# Fitting a minibinder to a DUF3617 family protein

The target is a DUF3617 family protein from Pseudomonadota: MQVRNVVRAMIAGLAATGGLAAAAPAGAPTLAALARIEPGEWQFKALDSDAPPRSICIADARPLIQFGHGNAQCQHKVLVDDANVARVTYVCPGTGHGQTSVKVATQRNFNLETQGILSGAPFDEQYEARRVGDCAAGVARLK

The starting design is a 77-residue minibinder: MKLSKKYKEELEKLVKELEKEYGVKITINFYDKKMGPLVYLKSEKGDESLVIYLKEDGSIIPENPKEVIKEFVKKLV

Structure prediction before any mutation:
Amino acid sequence: MQVRNVVRAMIAGLAATGGLAAAAPAGAPTLAALARIEPGEWQFKALDSDAPPRSICIADARPLIQFGHGNAQCQHKVLVDDANVARVTYVCPGTGHGQTSVKVATQRNFNLETQGILSGAPFDEQYEARRVGDCAAGVARLK
Amino acid sequence: MKLSKKYKEELEKLVKELEKEYGVKITINFYDKKMGPLVYLKSEKGDESLVIYLKEDGSIIPENPKEVIKEFVKKLV
């Protein structure tokens, strides 16, 4: 009579999952100032330039911290996180370094200052950005 | 805020000492910009580089720049 139904339970030893916690969760930064930026179409006017404003569609303001570096994988360090100012340094291996300061005057107006090194060359740029409405079709999205 | 001449000379001296100690060549550049000065170190034989920023309040990021420079150079070898 029936001998076959003893299934050996494998005891998986559960290792503590927090092995490198001191390094890894340094904060997906929720930057308070960036959270105030209202989604929509924004016109970026470069200061010290006669160029016309450039339109950018913002759904998520977090990419502002590495403005001009697109979807590059960068490491970030938060220097300032308050209601009016976000300031971050970043390193994008192989492409560049920078620091960005976003100073939010209102939900519809901010200044962005950024400086660093891109492909071996220094940059130093300042913008005033103003929200102009909902995003029109075809406006480039902030990445 | 601008990087002082004395501090620039200190960093240049440190880089020269490290070049000799580790047998490497490092370009160091100083830029005075609207957000504050930055220091750019680049190895001549690689694509390795380091940037150090002076904050608008006069402090330097990183807090211990000479140690960061030493560690950067050590990793080149």
């Amino acid at each position: 009579m029936q001998v076959r139904n003893v299934v050996r339970a494998m005891i998986a030893g559960l290792a503590a999952t927090g092995g490198l916690a001191a390094a890894a969760p340094a904060g997906a930064p929720t930057l308070a100032a960036l959270a105030r930026i209202e989604p929509g179409e924004w016109q970026f006017k470069a200061l010290d330039s006669d160029a016309p404003p450039r339109s950018i569609c913002i759904a998520d303001a977090r990419p502002l911290i590495q403005f001009g570096h697109g979807n590059a994988q960068c490491q970030h360090k938060v220097l300032v996180d308050d209601a009016n100012v976000a300031r971050v340094t970043y390193v994008c291996p192989g492409t560049g370094h920078g620091q960005t300061s976003v100073k939010v005057a209102t939900q519809r107006n901010f200044n962005l200052e950024t400086q660093g090194i891109l492909s071996g060359a220094p940059f130093d740029e300042q913008y005033e950005a103003r929200r102009v409405g909902d995003c029109a079709a075809g406006v480039a999205r902030l990445k | 805020m601008k990087l002082s001449k004395k501090y620039k000379e200190e960093l240049e001296k440190l880089v020269k000492e490290l070049e000799k100690e580790y047998g490497v060549k490092i370009t160091i550049n100083f830029y005075d910009k609207k957000m504050g000065p930055l220091v750019y170190l680049k190895s001549e034989k690689g694509d390795e580089s380091l940037v150090i920023y002076l904050k608008e309040d006069g402090s330097i990021i990183p807090e211990n720049p000479k140690e960061v420079i030493k560690e950067f150079v050590k990793k080149l070898v």

The site lies mostly on the target's strands. Binder Tyr31, Leu38, Tyr40 and Val51 cover a patch formed by target His97, Gly116, Ile117 and Pro122. Binder Tyr53 lies over target Gly98, while a binder loop carrying Lys34 and Met35 meets the more polar surface around target Gln115 and Asp124.

All structures and binding outcomes here are computed predictions, untested by experiment. Each variant is made from the running best and compared with it.

## The loop and strands facing the site

Q: What happens when the starting design takes K34A, L50M and Y53R?

A: The variant is predicted to be very harmful, and it has no reliable pose. Alanine cannot make Lys34's salt bridge to target Asp48, and arginine replaces the ring covering target Thr89, Gly98 and Gln99. Either loss could matter.

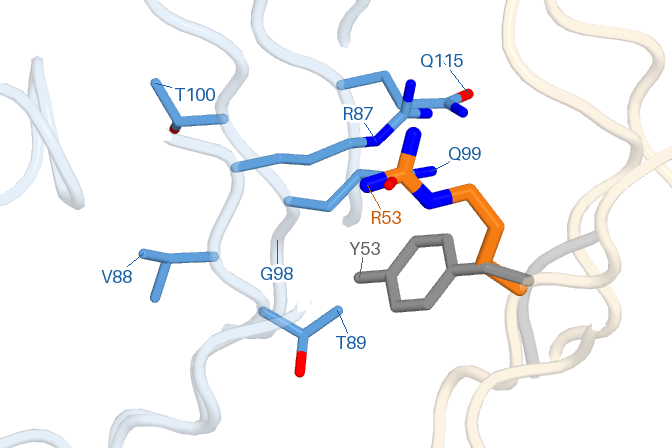
Y53R laid onto the earlier pose, with the old side chain gray, the new one orange and target residues, including Thr89, Gly98 and Gln99, blue. In every panel, a dashed line is a polar contact in that particular model; the text follows the consensus of the predictions, so the two can differ.

Q: How do K33R, M35R and Y40I fare?

A: They are expected to reduce affinity greatly, leaving the binder's placement uncertain. Met35 fits among target Gln99, Glu113, Thr114 and Gln115, where a longer, charged side chain may be awkward. The other substitutions alter residues touching target Asp124 and Ile117, so the cause stays open.

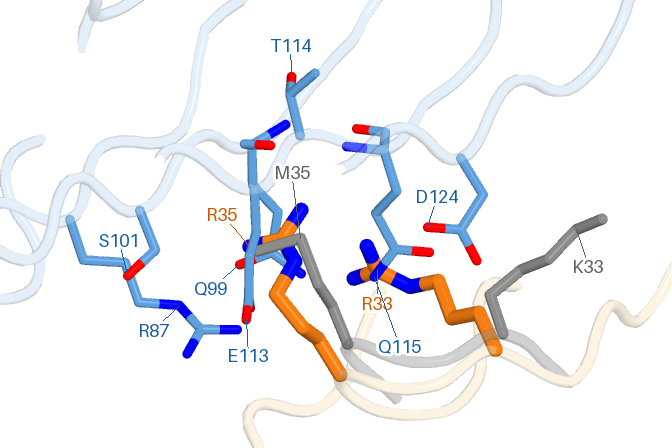
M35R and K33R laid onto the earlier pose, near target Glu113, Gln115 and Asp124.

Q: What about K34R, L38T and L50M?

A: A large loss of affinity is expected, with no dependable pose. Arginine preserves the charge at position 34, while threonine is shorter and more polar than the leucine resting on target Gly116. Poorer coverage there is one possible cause.

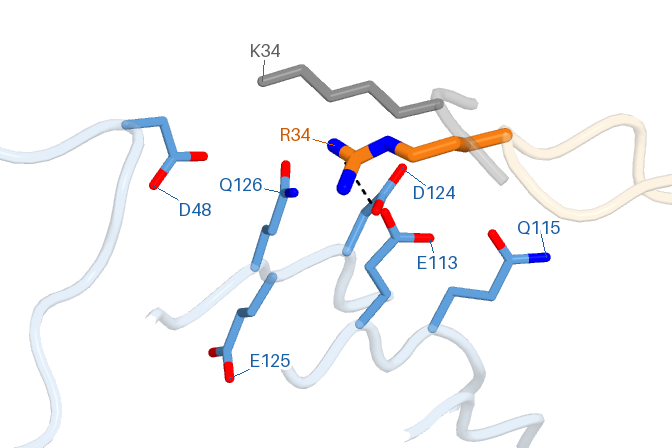
K34R beside target Asp48, Asp124 and Gln126.

Q: What follows from L38K, L50Y and V51F?

A: The set is predicted to be very harmful, and the binder cannot be placed with confidence. A charge beside target Gly116 may be unwelcome, as may a bulky ring where Val51 meets target His97 and Ile117.

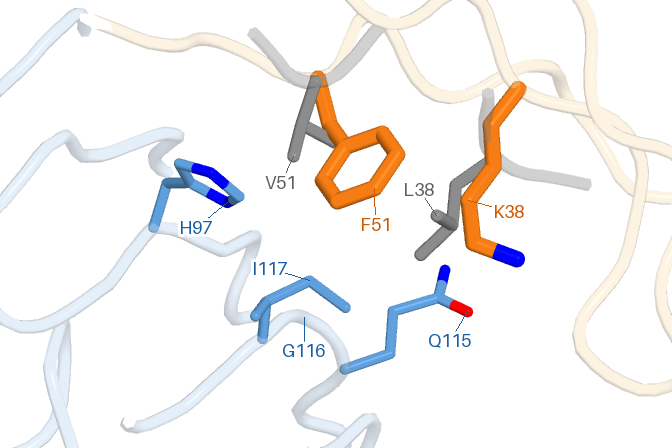
V51F and L38K near target His97, Gly116 and Ile117.

Q: What does L50Y do alone?

A: It is expected to reduce affinity, though less than the preceding trio. Leu50 only grazes target His97, and the tyrosine variant has no trustworthy pose, so the contacts do not explain the loss.

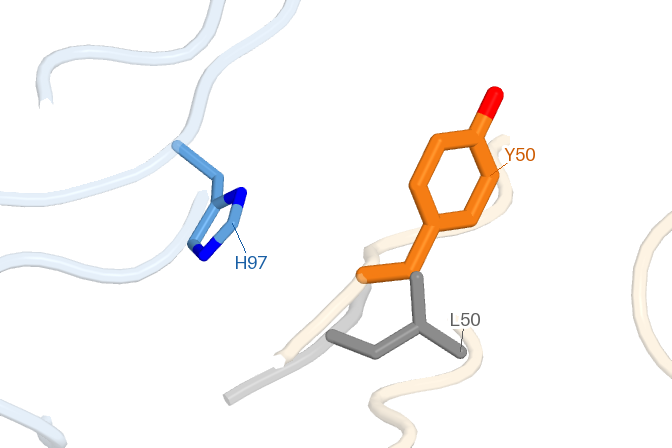
L50Y beside target His97.

Q: And M35Y alone?

A: This substitution is predicted to be very harmful, again without a settled pose. Methionine is slender, flexible and uncharged, and it probably follows the surface between target Gln99 and Gln115 in a way a rigid ring cannot.

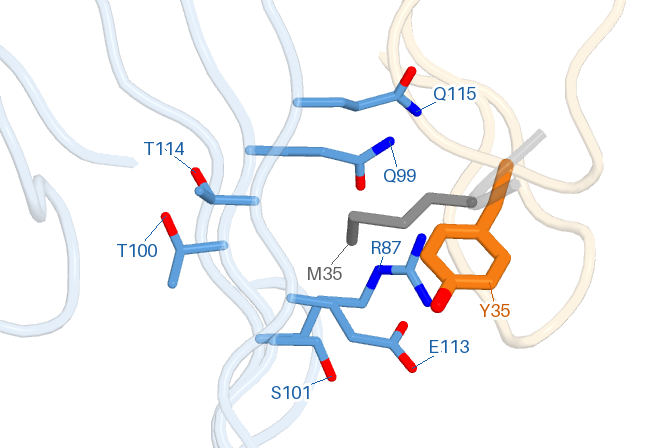
M35Y laid onto the earlier pose, among target Gln99, Glu113 and Gln115.

Q: What comes of K33L with K45E?

A: The pair is expected to enhance affinity and becomes the running best. Lys33 touches target Asp124 without a salt bridge; leucine keeps that contact and adds target Gln115. Binder Tyr31 gains target Ile117 as Val51 loses it, and binder Glu56 loses its salt bridge to target Arg87. Position 45 makes no lasting contact, so leucine's packing is the likelier cause, though it is not isolated.

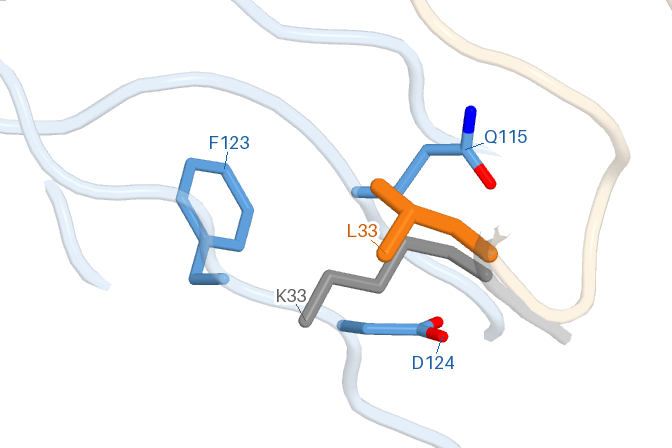
K33L near target Gln115 and Asp124, with the old binder laid onto the new pose.

## Around target Ile117 and Gly98

Q: How does the running best respond to Y40Q, E48Q and V77A?

A: Affinity is expected to fall sharply, and no clear pose emerges. Of these binder residues, only Tyr40 steadily touches the target, at Ile117. Glutamine may be a poor cover for that hydrophobic side chain.

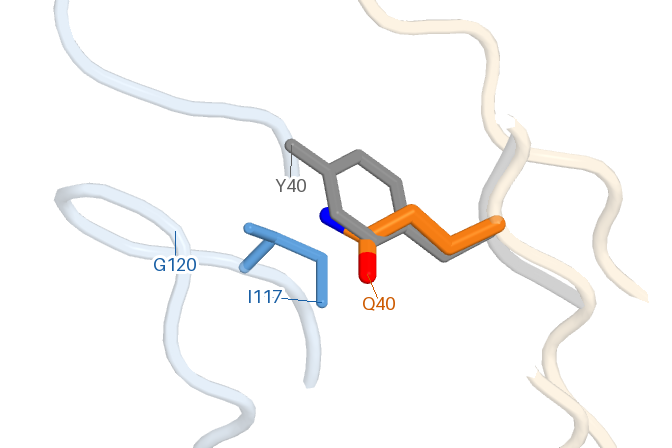
Y40Q beside target Ile117 and Gly120.

Q: What is the effect of V51A?

A: It is predicted to be very harmful. Alanine still reaches target His97, but binder Gly36 loses its backbone hydrogen bond to target Gln115. Valine favors strand structure and fills more space, so it may help hold the binder's sheet in position.

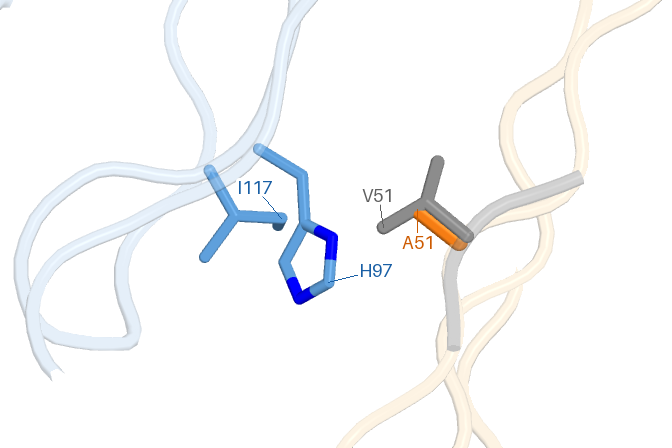
V51A beside target His97 and Ile117.

Q: What do Y53F, E56K and P62D do together?

A: They are predicted to be helpful, and all three are carried forward. Phe53 gives up tyrosine's hydrogen bond to the target Gly98 backbone, keeps the ring's contacts and adds target His97. Binder Val51 regains target Ile117, and binder Lys34 hydrogen-bonds to target Gln126. The ring may sit better without its hydroxyl, although positions 56 and 62 could contribute despite making no steady contact here.

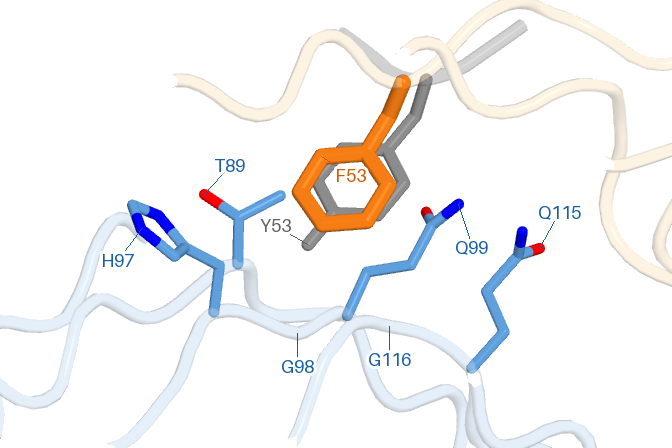
Y53F over target Thr89, His97, Gly98 and Gln99.

## From target Asp124 across to His97

Q: What happens with K34R and L38A?

A: The pair is expected to reduce affinity. Arg34 keeps the salt bridge to target Asp48 and adds one to Asp124, but drops the hydrogen bond to Gln126. Ala38 loses leucine's contact with target Gly116 and Ile117, and binder Phe53 leaves target Thr89. The extra charge pairing apparently cannot offset these losses.

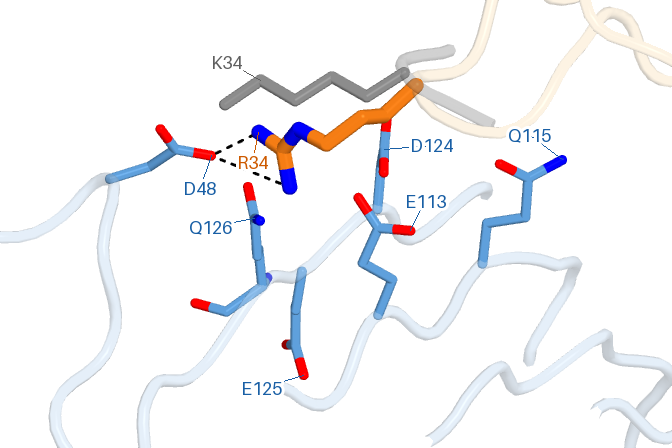
K34R among target Asp48, Asp124 and Gln126.

Q: How about Y31L with F53D?

A: This variant is predicted to be harmful, and the pose shifts. Leu31 holds target Pro122 but loses Ile117. Asp53 hydrogen-bonds to target His97 while giving up Thr89, Gly98 and Gln99. Both side chains cover less surface than the rings they replace, which may outweigh the new bond.

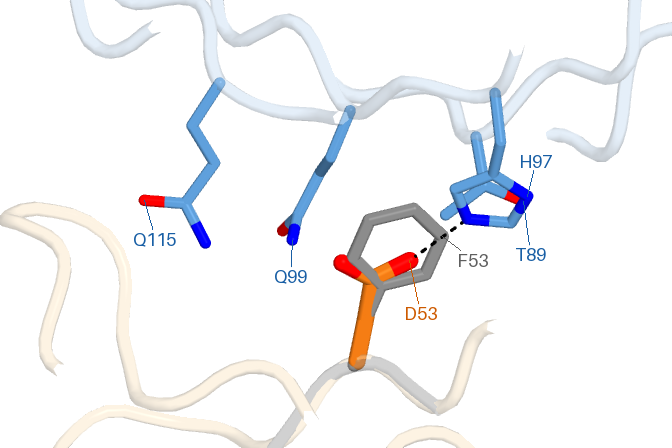
F53D near target Thr89, His97 and Gln99, with the old binder laid onto the new pose.

Q: And Y31F with F53R?

A: These are expected to reduce affinity greatly. Phe31 preserves the contacts with target Ile117 and Pro122. Arg53 hydrogen-bonds to target Gln99 but leaves His97 and Gly98, while binder Lys34 and Val51 lose target Gln126 and Ile117, respectively. Suspicion falls on arginine, though it is not tested alone.

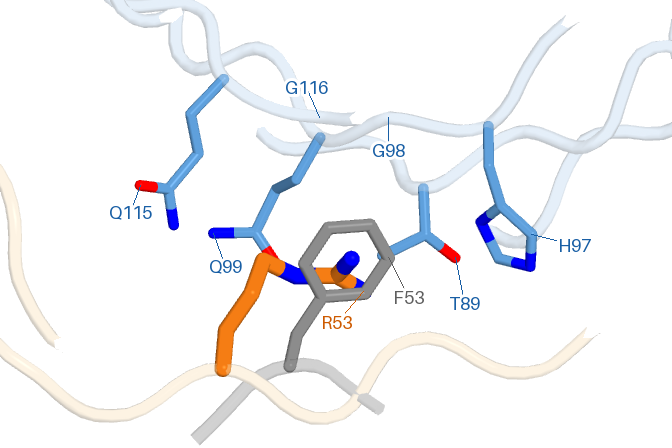
F53R beside target Thr89, Gln99 and Gln115.

Q: What results from L33Y, V51H and F53R?

A: The combination is predicted to be very harmful, with a pose too uncertain to interpret. Three nonpolar side chains become more polar, two of them beside target His97, which plausibly disrupts their packing.

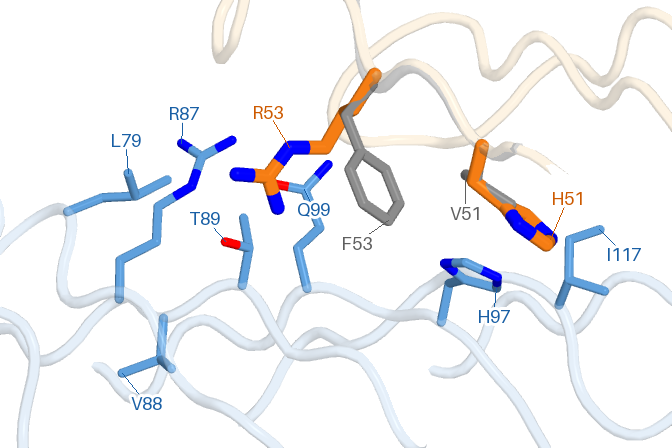
F53R and V51H laid onto the earlier pose, near target Thr89, His97 and Ile117.

Q: Where do L33R and F53Y lead?

A: Affinity is expected to drop. Arg33 forms a salt bridge with target Asp124 and trades Gln115 for Pro122. Tyr53 recovers its bond to the target Gly98 backbone but leaves Thr89 and His97. Binder Lys34 also loses target Gln126, and binder Met35 loses target Gln99. Again, new polar bonds seem not to repay a disturbed fit.

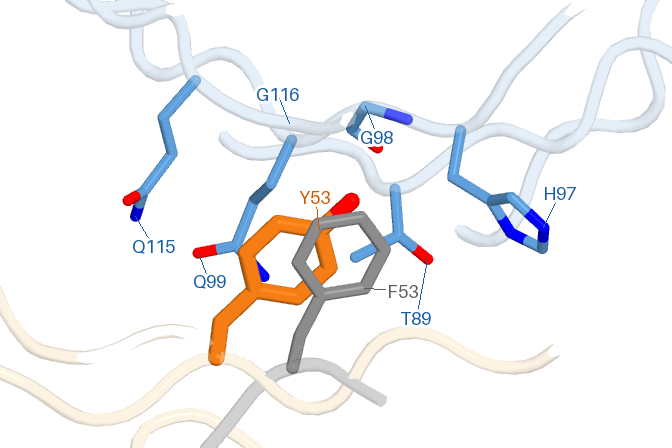
F53Y over target His97, Gly98 and Gln99.

Q: What do L33I, L38A and V51I bring?

A: They are predicted to be very harmful, and no reliable pose is found. All three positions stay nonpolar, suggesting that shape matters too. As in the earlier L38A variant, alanine may be too short to reach target Gly116 and Ile117.

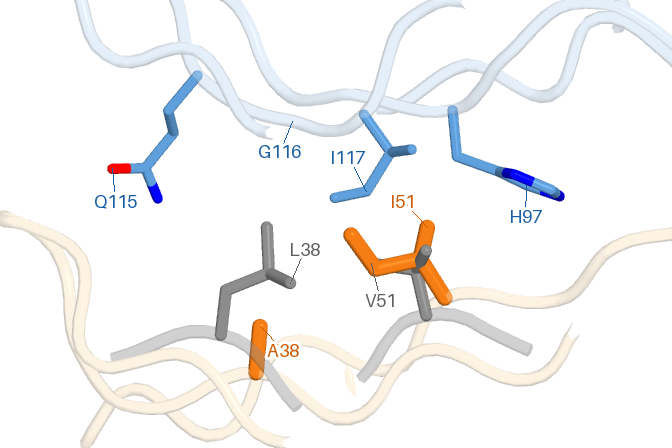
V51I and L38A near target His97, Gly116 and Ile117.

## The loop beyond the binder's third strand

Q: What does I60P do?

A: It is expected to enhance affinity and joins the running best. Neither isoleucine nor proline steadily touches the target, so direct contacts offer no explanation. Proline may stiffen the loop that presents binder Ile61 to target Leu79.

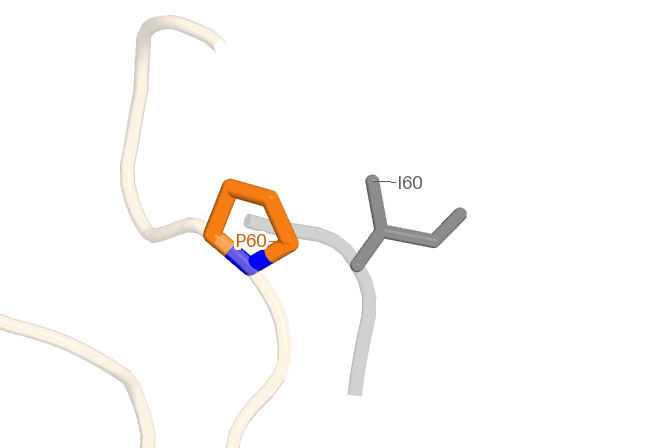
I60P with the old binder laid onto the new pose and no target residue near enough to draw.

## The interface as a whole

The overall best design carries K33L, K45E, Y53F, E56K, I60P and P62D: MKLSKKYKEELEKLVKELEKEYGVKITINFYDLKMGPLVYLKSEEGDESLVIFLKKDGSPIDENPKEVIKEFVKKLV

It is predicted to bind far better than the starting design. Its confidently modelled interface also includes a salt bridge from binder Asp62 to target Lys77.

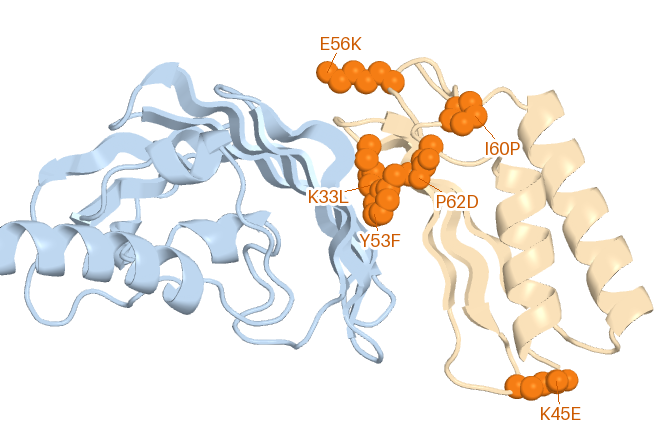
The final complex, with the target pale blue, the binder pale orange and side chains that differ from the start as orange spheres.

The predictions favor a binder that covers the target's strands with well-fitted hydrophobic and aromatic side chains. That means Phe53 over target His97 and Gly98, with binder Tyr31, Leu38, Tyr40 and Val51 gathered around target Ile117. At the polar end, they favor Leu33 beside target Gln115, Lys34 reaching target Asp48, Asp124 and Gln126, and a flexible Met35. The backbones of binder Met35 and Gly36 bond to target Gln115, and proline suits binder position 60, just off the contact surface.

They disfavor tyrosine at binder position 35 or 50 and alanine at 51. On the less direct evidence of combined substitutions, they also argue against shortening Leu38, removing the ring at 40, placing a charge at 53, or giving up close packing for an extra salt bridge or hydrogen bond.